The target is the Doc (death on curing) toxin from Xanthomonadales.

Target sequence: MKIRYTRSAQQDLRDLLHYGLAHWPGTAVAFVTQLRARLESTLTQHPRAGRKGREKGTREFVLAGTRHIVVYLPPSESNPDVIVVRVLHGAQQWPEQTEEA

Starting antibody Fv, each chain numbered sequentially: VH: EVQLLESGGGVVQPGGSLRLSCAASGFTVSNSSMNWVRQAPGRGLEWVSAIDKILKFDYYADSVKGRFTISRDNSKNTLYLQMNSLRAEDTAVYYCAKNTWVLVNGLLTEIIEYWGQGTLVTVSS VL: DIVMTQSPLSLPVTPGEPASISCRSSQSLVKYKGINFLDWYLQKPGQSPQLLIYLASNRASGVPDRFSGSGSGTDFTLKISRVEAEDVGVYYCMQSYNYPLTFGQGTRLEIK

In silico complex, binder last:
Amino acid sequence: MKIRYTRSAQQDLRDLLHYGLAHWPGTAVAFVTQLRARLESTLTQHPRAGRKGREKGTREFVLAGTRHIVVYLPPSESNPDVIVVRVLHGAQQWPEQTEEA
Amino acid sequence: EVQLLESGGGVVQPGGSLRLSCAASGFTVSNSSMNWVRQAPGRGLEWVSAIDKILKFDYYADSVKGRFTISRDNSKNTLYLQMNSLRAEDTAVYYCAKNTWVLVNGLLTEIIEYWGQGTLVTVSS
Amino acid sequence: DIVMTQSPLSLPVTPGEPASISCRSSQSLVKYKGINFLDWYLQKPGQSPQLLIYLASNRASGVPDRFSGSGSGTDFTLKISRVEAEDVGVYYCMQSYNYPLTFGQGTRLEIK
């Protein structure tokens, strides 16, 4: 089982990194690196632990200790991998776009 | 002094495979974002692939996704591009390129600053 | 994907005269703190690309001050105040706003 990211999810993390580098440059890299490591650890250990997401077929959870919502597709019989669809800050609206992986 | 030296180019038939190498010196490959950019004969520059230092994502142009794999070997300080299922349109000079951090208006970000000399890949039947 | 469009594609210039190259993106390249993620490269004949201008208006190390970049959002310009023979080559704009990174088609500058 692998953790894969859509183009939108990759962009969400790059945007978070750029935001952090603009506002708290001394800690931004560590924050984003740890956030990614923690979401991957959570999904590896508990790939179905999130609640049913707002988009069909998705699940979502709030990453503990943060306001970030991870939206993902859990493993299925046809696809053993977890696909991270978005990494949103809690104030962001979703779904608000028609972005695709 | 940052230096990048590409190798592994050559002539290959369609459907074949090649692995390009980019030997780096003057910096540690794992500490930089790195890119592959290609240029078909008589044509413009086309970005092919990147590996991100911070987020550690691999990125690919749609034209190569699923066929090319970017990787690095830290013990050899070398970046690789594994190219499979090669097509005539993959014929190009392939450049290795390194990012550098810059600070502009309080934003710390990356730019592509250093380029190798390139290695020619020719895909012909 | 963000499409980058350059004009002109061919630019013959008399030495000592100014030159101007336009680059337009299919979407805004502005991000945090008003920064435009647009870079300019020069590829001299037989050479690898070299960085000239980064983030729209910042001159790379060792680049002469006759080169300047301007613009914001979707419209960008590279200017050479007085063209010299060593400026011959192909100029590319590139956006670094999002992956995939994309280049303009190139502008070939030649001495006439």
């Amino acid at each position: 089982m692998k953790i894969r990211y859509t183009r939108s999810a990759q962009q969400d993390l790059r945007d978070l990194l750029h935001y952090g580098l603009a506002h708290w440059p001394g800690t931004a890299v560590a924050f984003v690196t740890q956030l990614r490591a923690r979401l991957e650890s959570t999904l590896t250990q508990h790939p179905r632990a999130g609640r049913k997401g707002r988009e069909k077929g998705t699940r979502e959870f709030v990453l503990a200790g943060t306001r970030h919502i991870v939206v993902y597709l859990p493993p299925s019989e046809s696809n053993p991998d977890v696909i991270v669809v978005r990494v949103l800050h809690g104030a962001q609206q979703w779904p608000e776009q028609t972005e695709e992986a | 002094e940052v230096q990048l030296l590409e190798s592994g180019g050559g002539v290959v038939q369609p459907g074949g495979s090649l692995r390009l190498s980019c030997a780096a010196s003057g910096f540690t490959v794992s500490n930089s974002s790195m890119n592959w950019v290609r240029q078909a004969p008589g044509r413009g520059l086309e970005w092919v692939s990147a590996i991100d230092k911070i987020l550690k994502f691999d990125y690919y142009a749609d034209s190569v996704k699923g066929r090319f794999t970017i990787s690095r070997d830290n013990s050899k300080n070398t970046l690789y591009l594994q190219m499979n299922s090669l097509r005539a349109e993959d014929t190009a000079v392939y450049y290795c390129a390194k990012n550098t951090w810059v600070l502009v208006n309080g934003l710390l970000t990356e730019i592509i600053e250093y380029w190798g000399q390139g290695t020619l890949v020719t895909v012909s039947s | 994907d963000i499409v980058m469009t350059q004009s002109p594609l061919s630019l013959p210039v008399t030495p000592g005269e100014p030159a101007s190259i336009s680059c337009r993106s299919s979407q805004s390249l502005v991000k945090y703190k008003g920064i435009n993620f647009l870079d300019w490269y020069l590829q001299k004949p037989g050479q690898s690309p070299q960085l000239l201008i980064y983030l729209a208006s910042n001159r790379a190390s060792g680049v002469p001050d006759r080169f300047s970049g301007s613009g914001s959002g979707t419209d960008f310009t590279l200017k050479i105040s007085r063209v010299e023979a060593e400026d011959v080559g192909v100029y590319y704009c590139m956006q670094s706003y999002n992956y995939p990174l994309t280049f303009g088609q190139g502008t070939r500058l030649e001495i006439k």

All structures and binding effects here are computed, and would need confirming by experiment.

## Design 1: heavy 57 and 59

Valine goes in place of heavy Phe57, which lies against target Tyr5, Gln10, Leu13 and Arg36, and phenylalanine in place of heavy Tyr59, which touches target Gln10. Predicted binding is greatly reduced, with no reliable pose, so the starting antibody remains the parent. Valine may be too small to replace the ring, though the lost tyrosine hydroxyl could also matter.

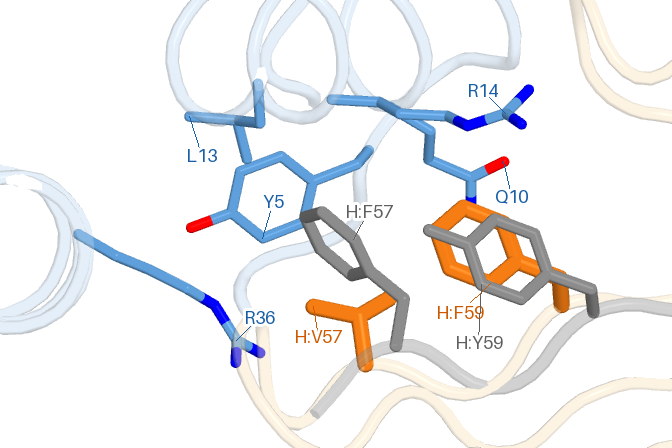
Heavy Val57 and Phe59 (orange) over the old side chains (gray), near target Tyr5, Gln10, Leu13 and Arg36 (blue). These views use one predicted model apiece and draw its polar contacts as dashes; the text follows the consensus of the predictions, so the two can differ.

## Design 2: heavy 58, light 99

Lysine replaces heavy Asp58, which grazes target Gln10, and phenylalanine replaces light Tyr99, which rests on target Arg14. The pair is predicted to be neutral and is not kept. Both contacts persist, although light Phe37 leaves target His18. A ring without the hydroxyl seems sufficient against target Arg14.

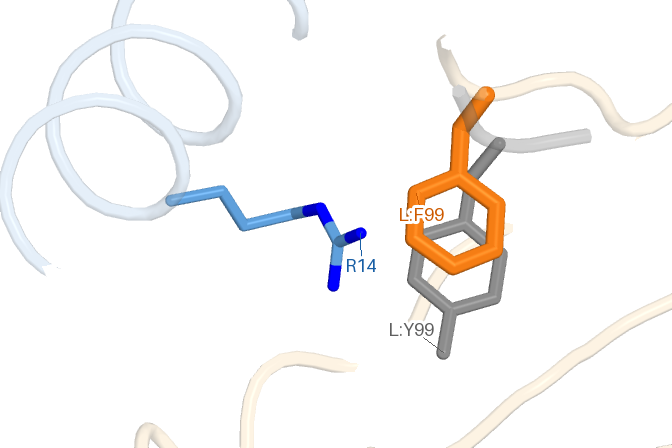
Phenylalanine in place of light Tyr99, beside target Arg14.

## Design 3: heavy 54 and 58

This design has leucine in place of heavy Ile54, which touches target Leu17 and Val29, and histidine in place of heavy Asp58, at the edge of target Gln10. Predicted binding is weaker, and the parent stays. The new residues keep those contacts and light Tyr32 gains a hydrogen bond to target Asp15, but heavy Leu108 and light Phe37 lose target Leu21 and His18, respectively. A small shift in the fit may be responsible.

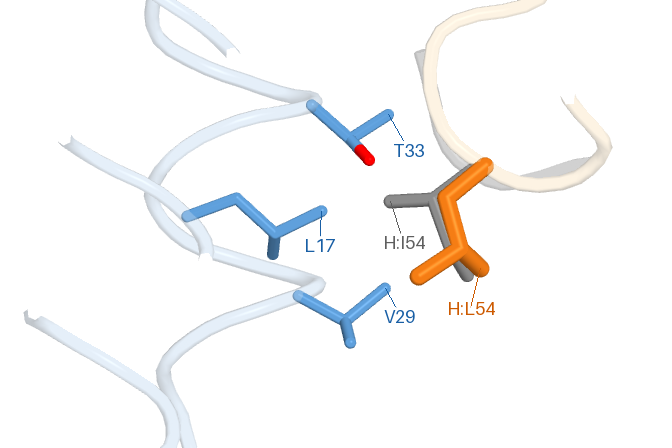
Leucine in place of heavy Ile54, near target Leu17 and Val29.

## Design 4: heavy 108, light 98

Proline replaces heavy Leu108, which sits on target Leu21, and lysine replaces light Asn98, which hydrogen-bonds to target Gln11. Predicted binding is improved, making this the parent.

The proline touches both Leu21 and Pro25 of the target, while the lysine only brushes Gln11. The heavy Tyr60 backbone gains a hydrogen bond to target Arg7, and light Tyr32 loses one to the target Asp15 backbone. Proline may stiffen CDR-H3 while extending its nonpolar contact, but either replacement could account for the gain.

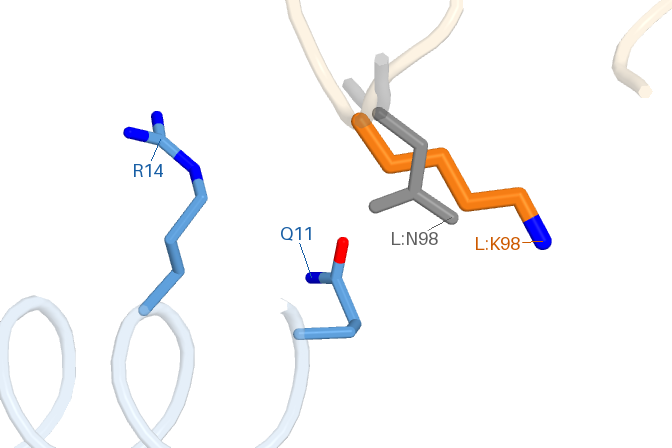
Lysine in place of light Asn98, near target Gln11 and Arg14.

## Design 5: heavy 52 and 59

Tyrosine goes in place of heavy Asp52, which has no lasting target contact, and arginine in place of heavy Tyr59, here against target Gln10 and Arg14. The pair is predicted to be strongly deleterious and is dropped. No dependable pose emerges, so crowding by the tyrosine and repulsion from the target's arginines are only possibilities.

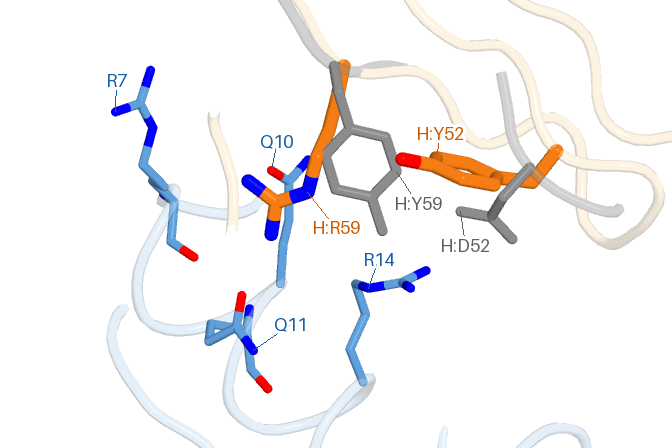
Heavy Tyr52 and Arg59 laid onto the parent's pose, near target Arg7, Gln10 and Arg14.

## Design 6: heavy 107, light 101

Alanine replaces heavy Leu107, which touches target Leu21 and Ala22, and phenylalanine replaces light Leu101, which makes no consistent contact. Predicted binding is stronger, and both carry forward.

The alanine retains only target Ala22, while the phenylalanine reaches target Arg14. That arginine also gains a hydrogen bond from the light Ser96 backbone. Light Lys31 settles against target His18, and light Tyr32 leaves target Ala22. Aromatic rings suit arginine's flat, charged end, which may explain the gain, though the alanine could contribute.

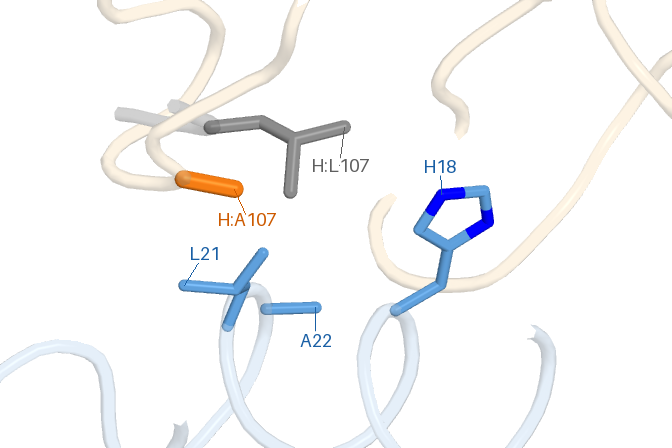
Alanine in place of heavy Leu107, near target Leu21 and Ala22.

## Design 7: heavy 54 and 103

Valine goes in place of heavy Ile54, on target Leu17 and Val29, and threonine in place of heavy Leu103, which has no regular target partner. The pair is predicted to be beneficial and gives the new parent. Valine keeps the same neighbors and threonine gains none, so the contacts do not explain the improvement.

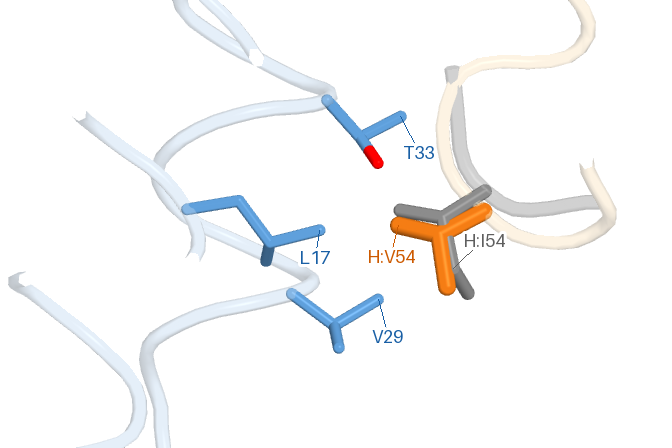
Valine in place of heavy Ile54, near target Leu17 and Val29.

## Design 8: heavy 59, light 99

Aspartate replaces heavy Tyr59, on target Gln10, and phenylalanine replaces light Tyr99, on target Arg14. Predicted binding is much weaker, so the parent stands.

The aspartate forms a salt bridge with target Arg7, which also picks up light Pro100 and the heavy Tyr60 backbone. However, heavy Pro108 loses target Pro25, and light Lys31 no longer packs against target His18. Since the phenylalanine keeps its contact and was tolerated in design 2, removing heavy Tyr59 is the likelier cause.

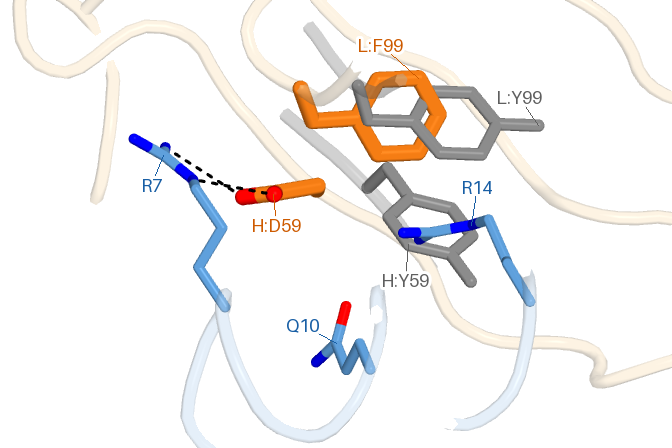
The heavy Asp59 and light Phe99 replacements, near target Arg7, Gln10 and Arg14.

## Design 9: light 31 and 35

Arginine replaces light Lys31, which pairs with target Asp15, hydrogen-bonds to His18 and lies near the like-charged Arg14. Valine replaces light Ile35, which lacks a stable contact. Predicted binding is essentially unchanged, and neither is kept. Arginine preserves both charge interactions, probably why little changes. Its hydrogen bond to target His18 is missing, while heavy Leu55 gains target Leu17 and light Tyr32 regains target Ala22.

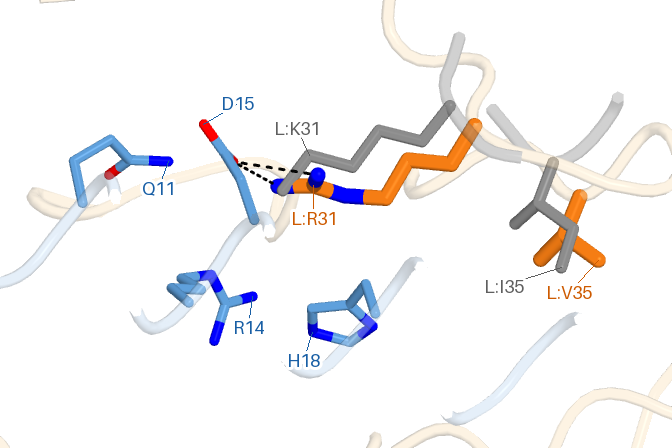
The light Arg31 and Val35 replacements, with target Arg14, Asp15 and His18.

## Design 10: light 32 and 97

Phenylalanine goes in place of light Tyr32, against target His18 and Tyr19, and lysine in place of light Tyr97, whose backbone hydrogen-bonds to target Arg14. The predicted effect is neutral, leaving the parent in place. These contacts survive, presumably because one needs only a ring and the other only the backbone.

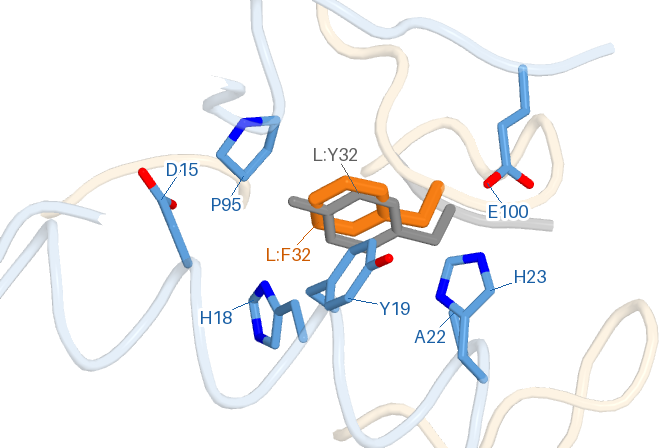
Phenylalanine in place of light Tyr32, near target His18 and Tyr19.

## Design 11: heavy 57, light 101

Arginine replaces heavy Phe57, among target Tyr5, Gln10, Leu13 and Arg36, and tyrosine replaces light Phe101, on target Arg14. Predicted binding is sharply reduced, no convincing pose is found, and both are discarded. A positive charge probably fits poorly beside target Leu13 and Arg36, though the added hydroxyl may also cost something.

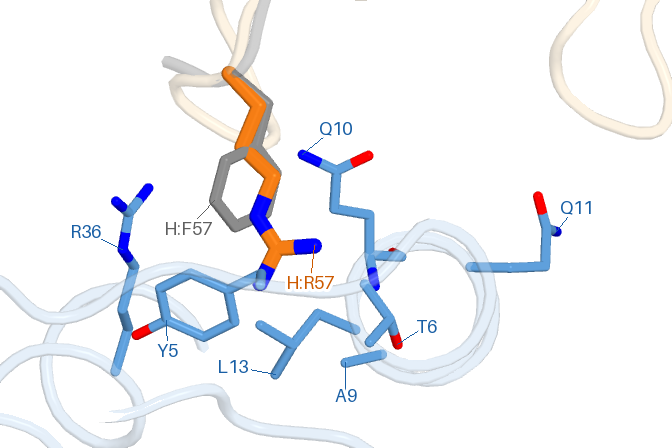
Heavy Arg57 laid onto the parent's pose, near target Tyr5, Leu13 and Arg36.

## Design 12: heavy 57 and 58

Arginine again replaces heavy Phe57 at that site, now with isoleucine in place of heavy Asp58, which skims target Gln10. Predicted binding is far weaker, without a reliable pose, and the parent is retained. Two large losses sharing this arginine suggest that it is the problem.

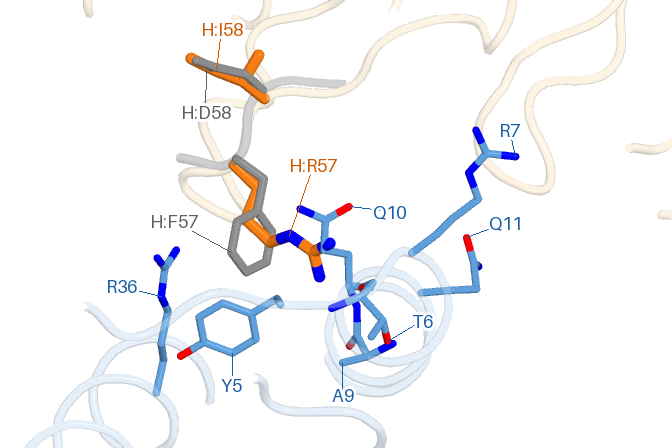
Heavy Arg57 and Ile58 laid onto the parent's pose, near target Tyr5, Gln10 and Arg36.

## Design 13: heavy 55, light 96

Glycine replaces heavy Leu55, which contacts target Leu13 and Arg14 and hydrogen-bonds through its backbone to Arg36. Aspartate replaces light Ser96, whose backbone bonds to target Arg14. The pair is predicted to be highly deleterious and is dropped. The pose is uncertain, but glycine plausibly removes packing and loosens the loop, and aspartate may be hard to bury.

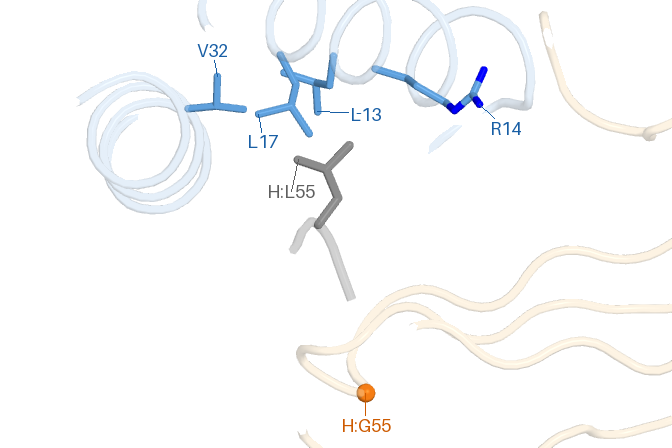
Heavy Gly55 laid onto the parent's pose, near target Leu13 and Arg14.

## Design 14: light 96 and 99

Threonine goes in place of light Ser96 and tryptophan in place of light Tyr99, both partners of target Arg14. Predicted binding is about unchanged, and the parent stays. Both still engage that arginine, and tryptophan adds packing on target Arg7 and a backbone hydrogen bond to Gln11. The heavy Tyr60 and light Tyr97 backbones also bond to those two residues, respectively. There seems to be room for a larger ring, but the extra contacts bring no clear benefit.

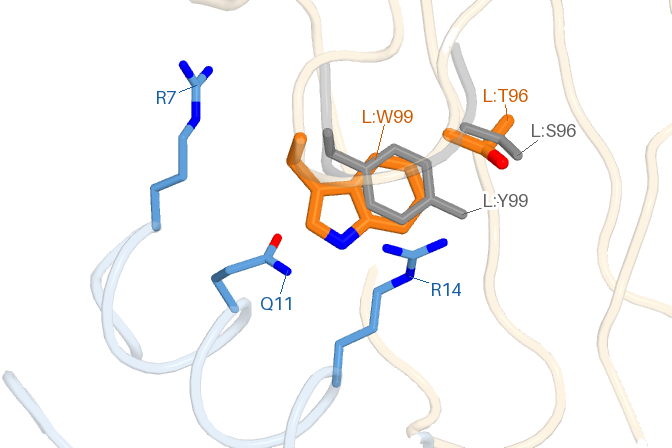
The light Thr96 and Trp99 replacements, near target Arg7, Gln11 and Arg14.

## Design 15: heavy 55 and 59

Valine replaces heavy Leu55, on target Leu13 and Arg14, and arginine replaces heavy Tyr59, on target Gln10. Predicted binding is greatly reduced, with no trustworthy pose, and neither carries forward. Valine may lack leucine's reach, but this arginine also featured in design 5 and could explain the loss alone.

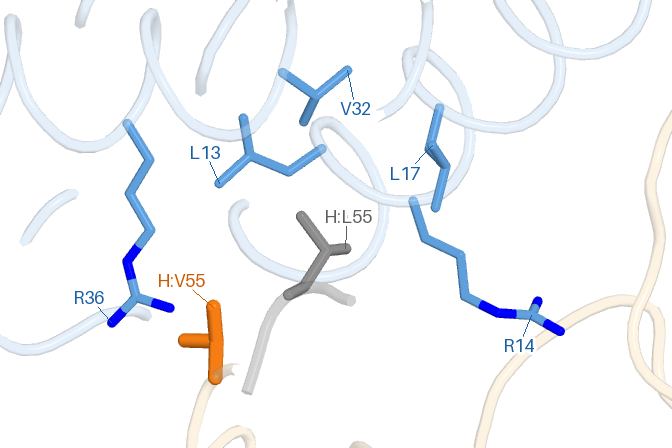
Heavy Val55 laid onto the parent's pose, near target Leu13, Arg14 and Arg36.

## Design 16: heavy 55 and 59 again

From the same contacts, proline goes in place of heavy Leu55 and glycine in place of heavy Tyr59. Predicted binding is much weaker, and the parent remains. No pose is well defined. Proline may distort the backbone that bonds to target Arg36, while glycine leaves no side chain against target Gln10.

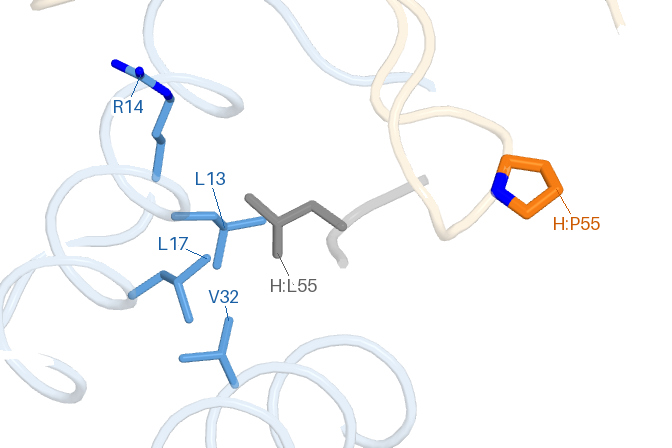
Heavy Pro55 laid onto the parent's pose, near target Leu13 and Arg14.

## Design 17: heavy 108, light 33

Leucine returns in place of heavy Pro108, on target Leu21 and Pro25, and arginine replaces light Lys33, on target Ala22. The pair is predicted to be deleterious and is not kept. The packing persists, with added hydrogen bonds to the backbones of target Leu21 and Ala22, so the contacts leave the loss unexplained. Losing proline's rigidity would be consistent with design 4.

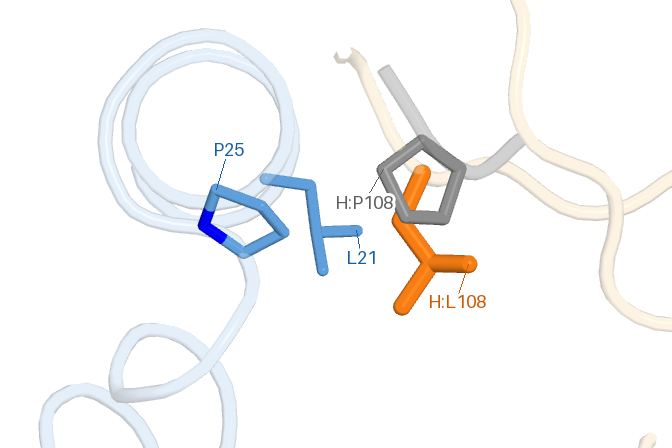
Leucine in place of heavy Pro108, near target Leu21 and Pro25.

## What the predictions favor

Design 7 is the best overall, with a confidently modelled interface and far stronger predicted binding than the start. It carries heavy Val54, Thr103, Ala107 and Pro108, plus light Lys98 and Phe101.

Its sequence: VH: EVQLLESGGGVVQPGGSLRLSCAASGFTVSNSSMNWVRQAPGRGLEWVSAIDKVLKFDYYADSVKGRFTISRDNSKNTLYLQMNSLRAEDTAVYYCAKNTWVTVNGAPTEIIEYWGQGTLVTVSS VL: DIVMTQSPLSLPVTPGEPASISCRSSQSLVKYKGINFLDWYLQKPGQSPQLLIYLASNRASGVPDRFSGSGSGTDFTLKISRVEAEDVGVYYCMQSYKYPFTFGQGTRLEIK

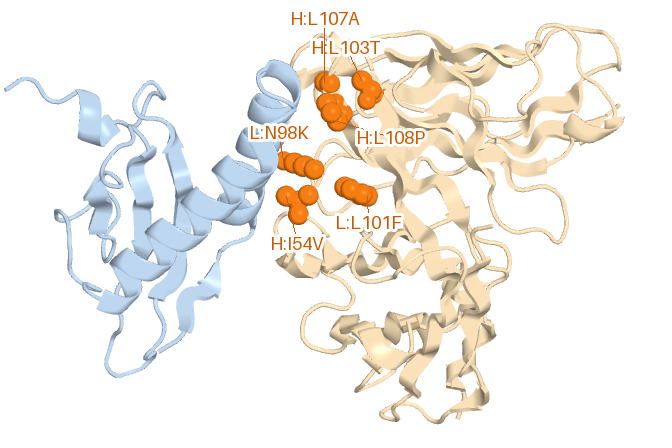
The final complex, with the target pale blue, the binder pale orange and the changed side chains as orange spheres.

Replacements always came in pairs, so individual preferences are inferred. The predictions favor a hydrophobic CDR-H2: heavy Leu55 and Phe57 around target Leu13, heavy Tyr59 on target Gln10, and valine or isoleucine at heavy 54 against target Leu17 and Val29. Every design altering heavy 55, 57 or 59 has much weaker predicted binding, so avoid shrinking or charging those residues.

Around target Arg14, they favor aromatic rings at light 99 and 101 and backbone hydrogen bonds from light 96 and 97. Heavy 108 appears to prefer proline against target Leu21 and Pro25. Light 31 accepts lysine or arginine opposite target Asp15, and light 32 accepts tyrosine or phenylalanine against target His18 and Tyr19. Avoid trading the CDR-H2 packing for an extra salt bridge or hydrogen bond.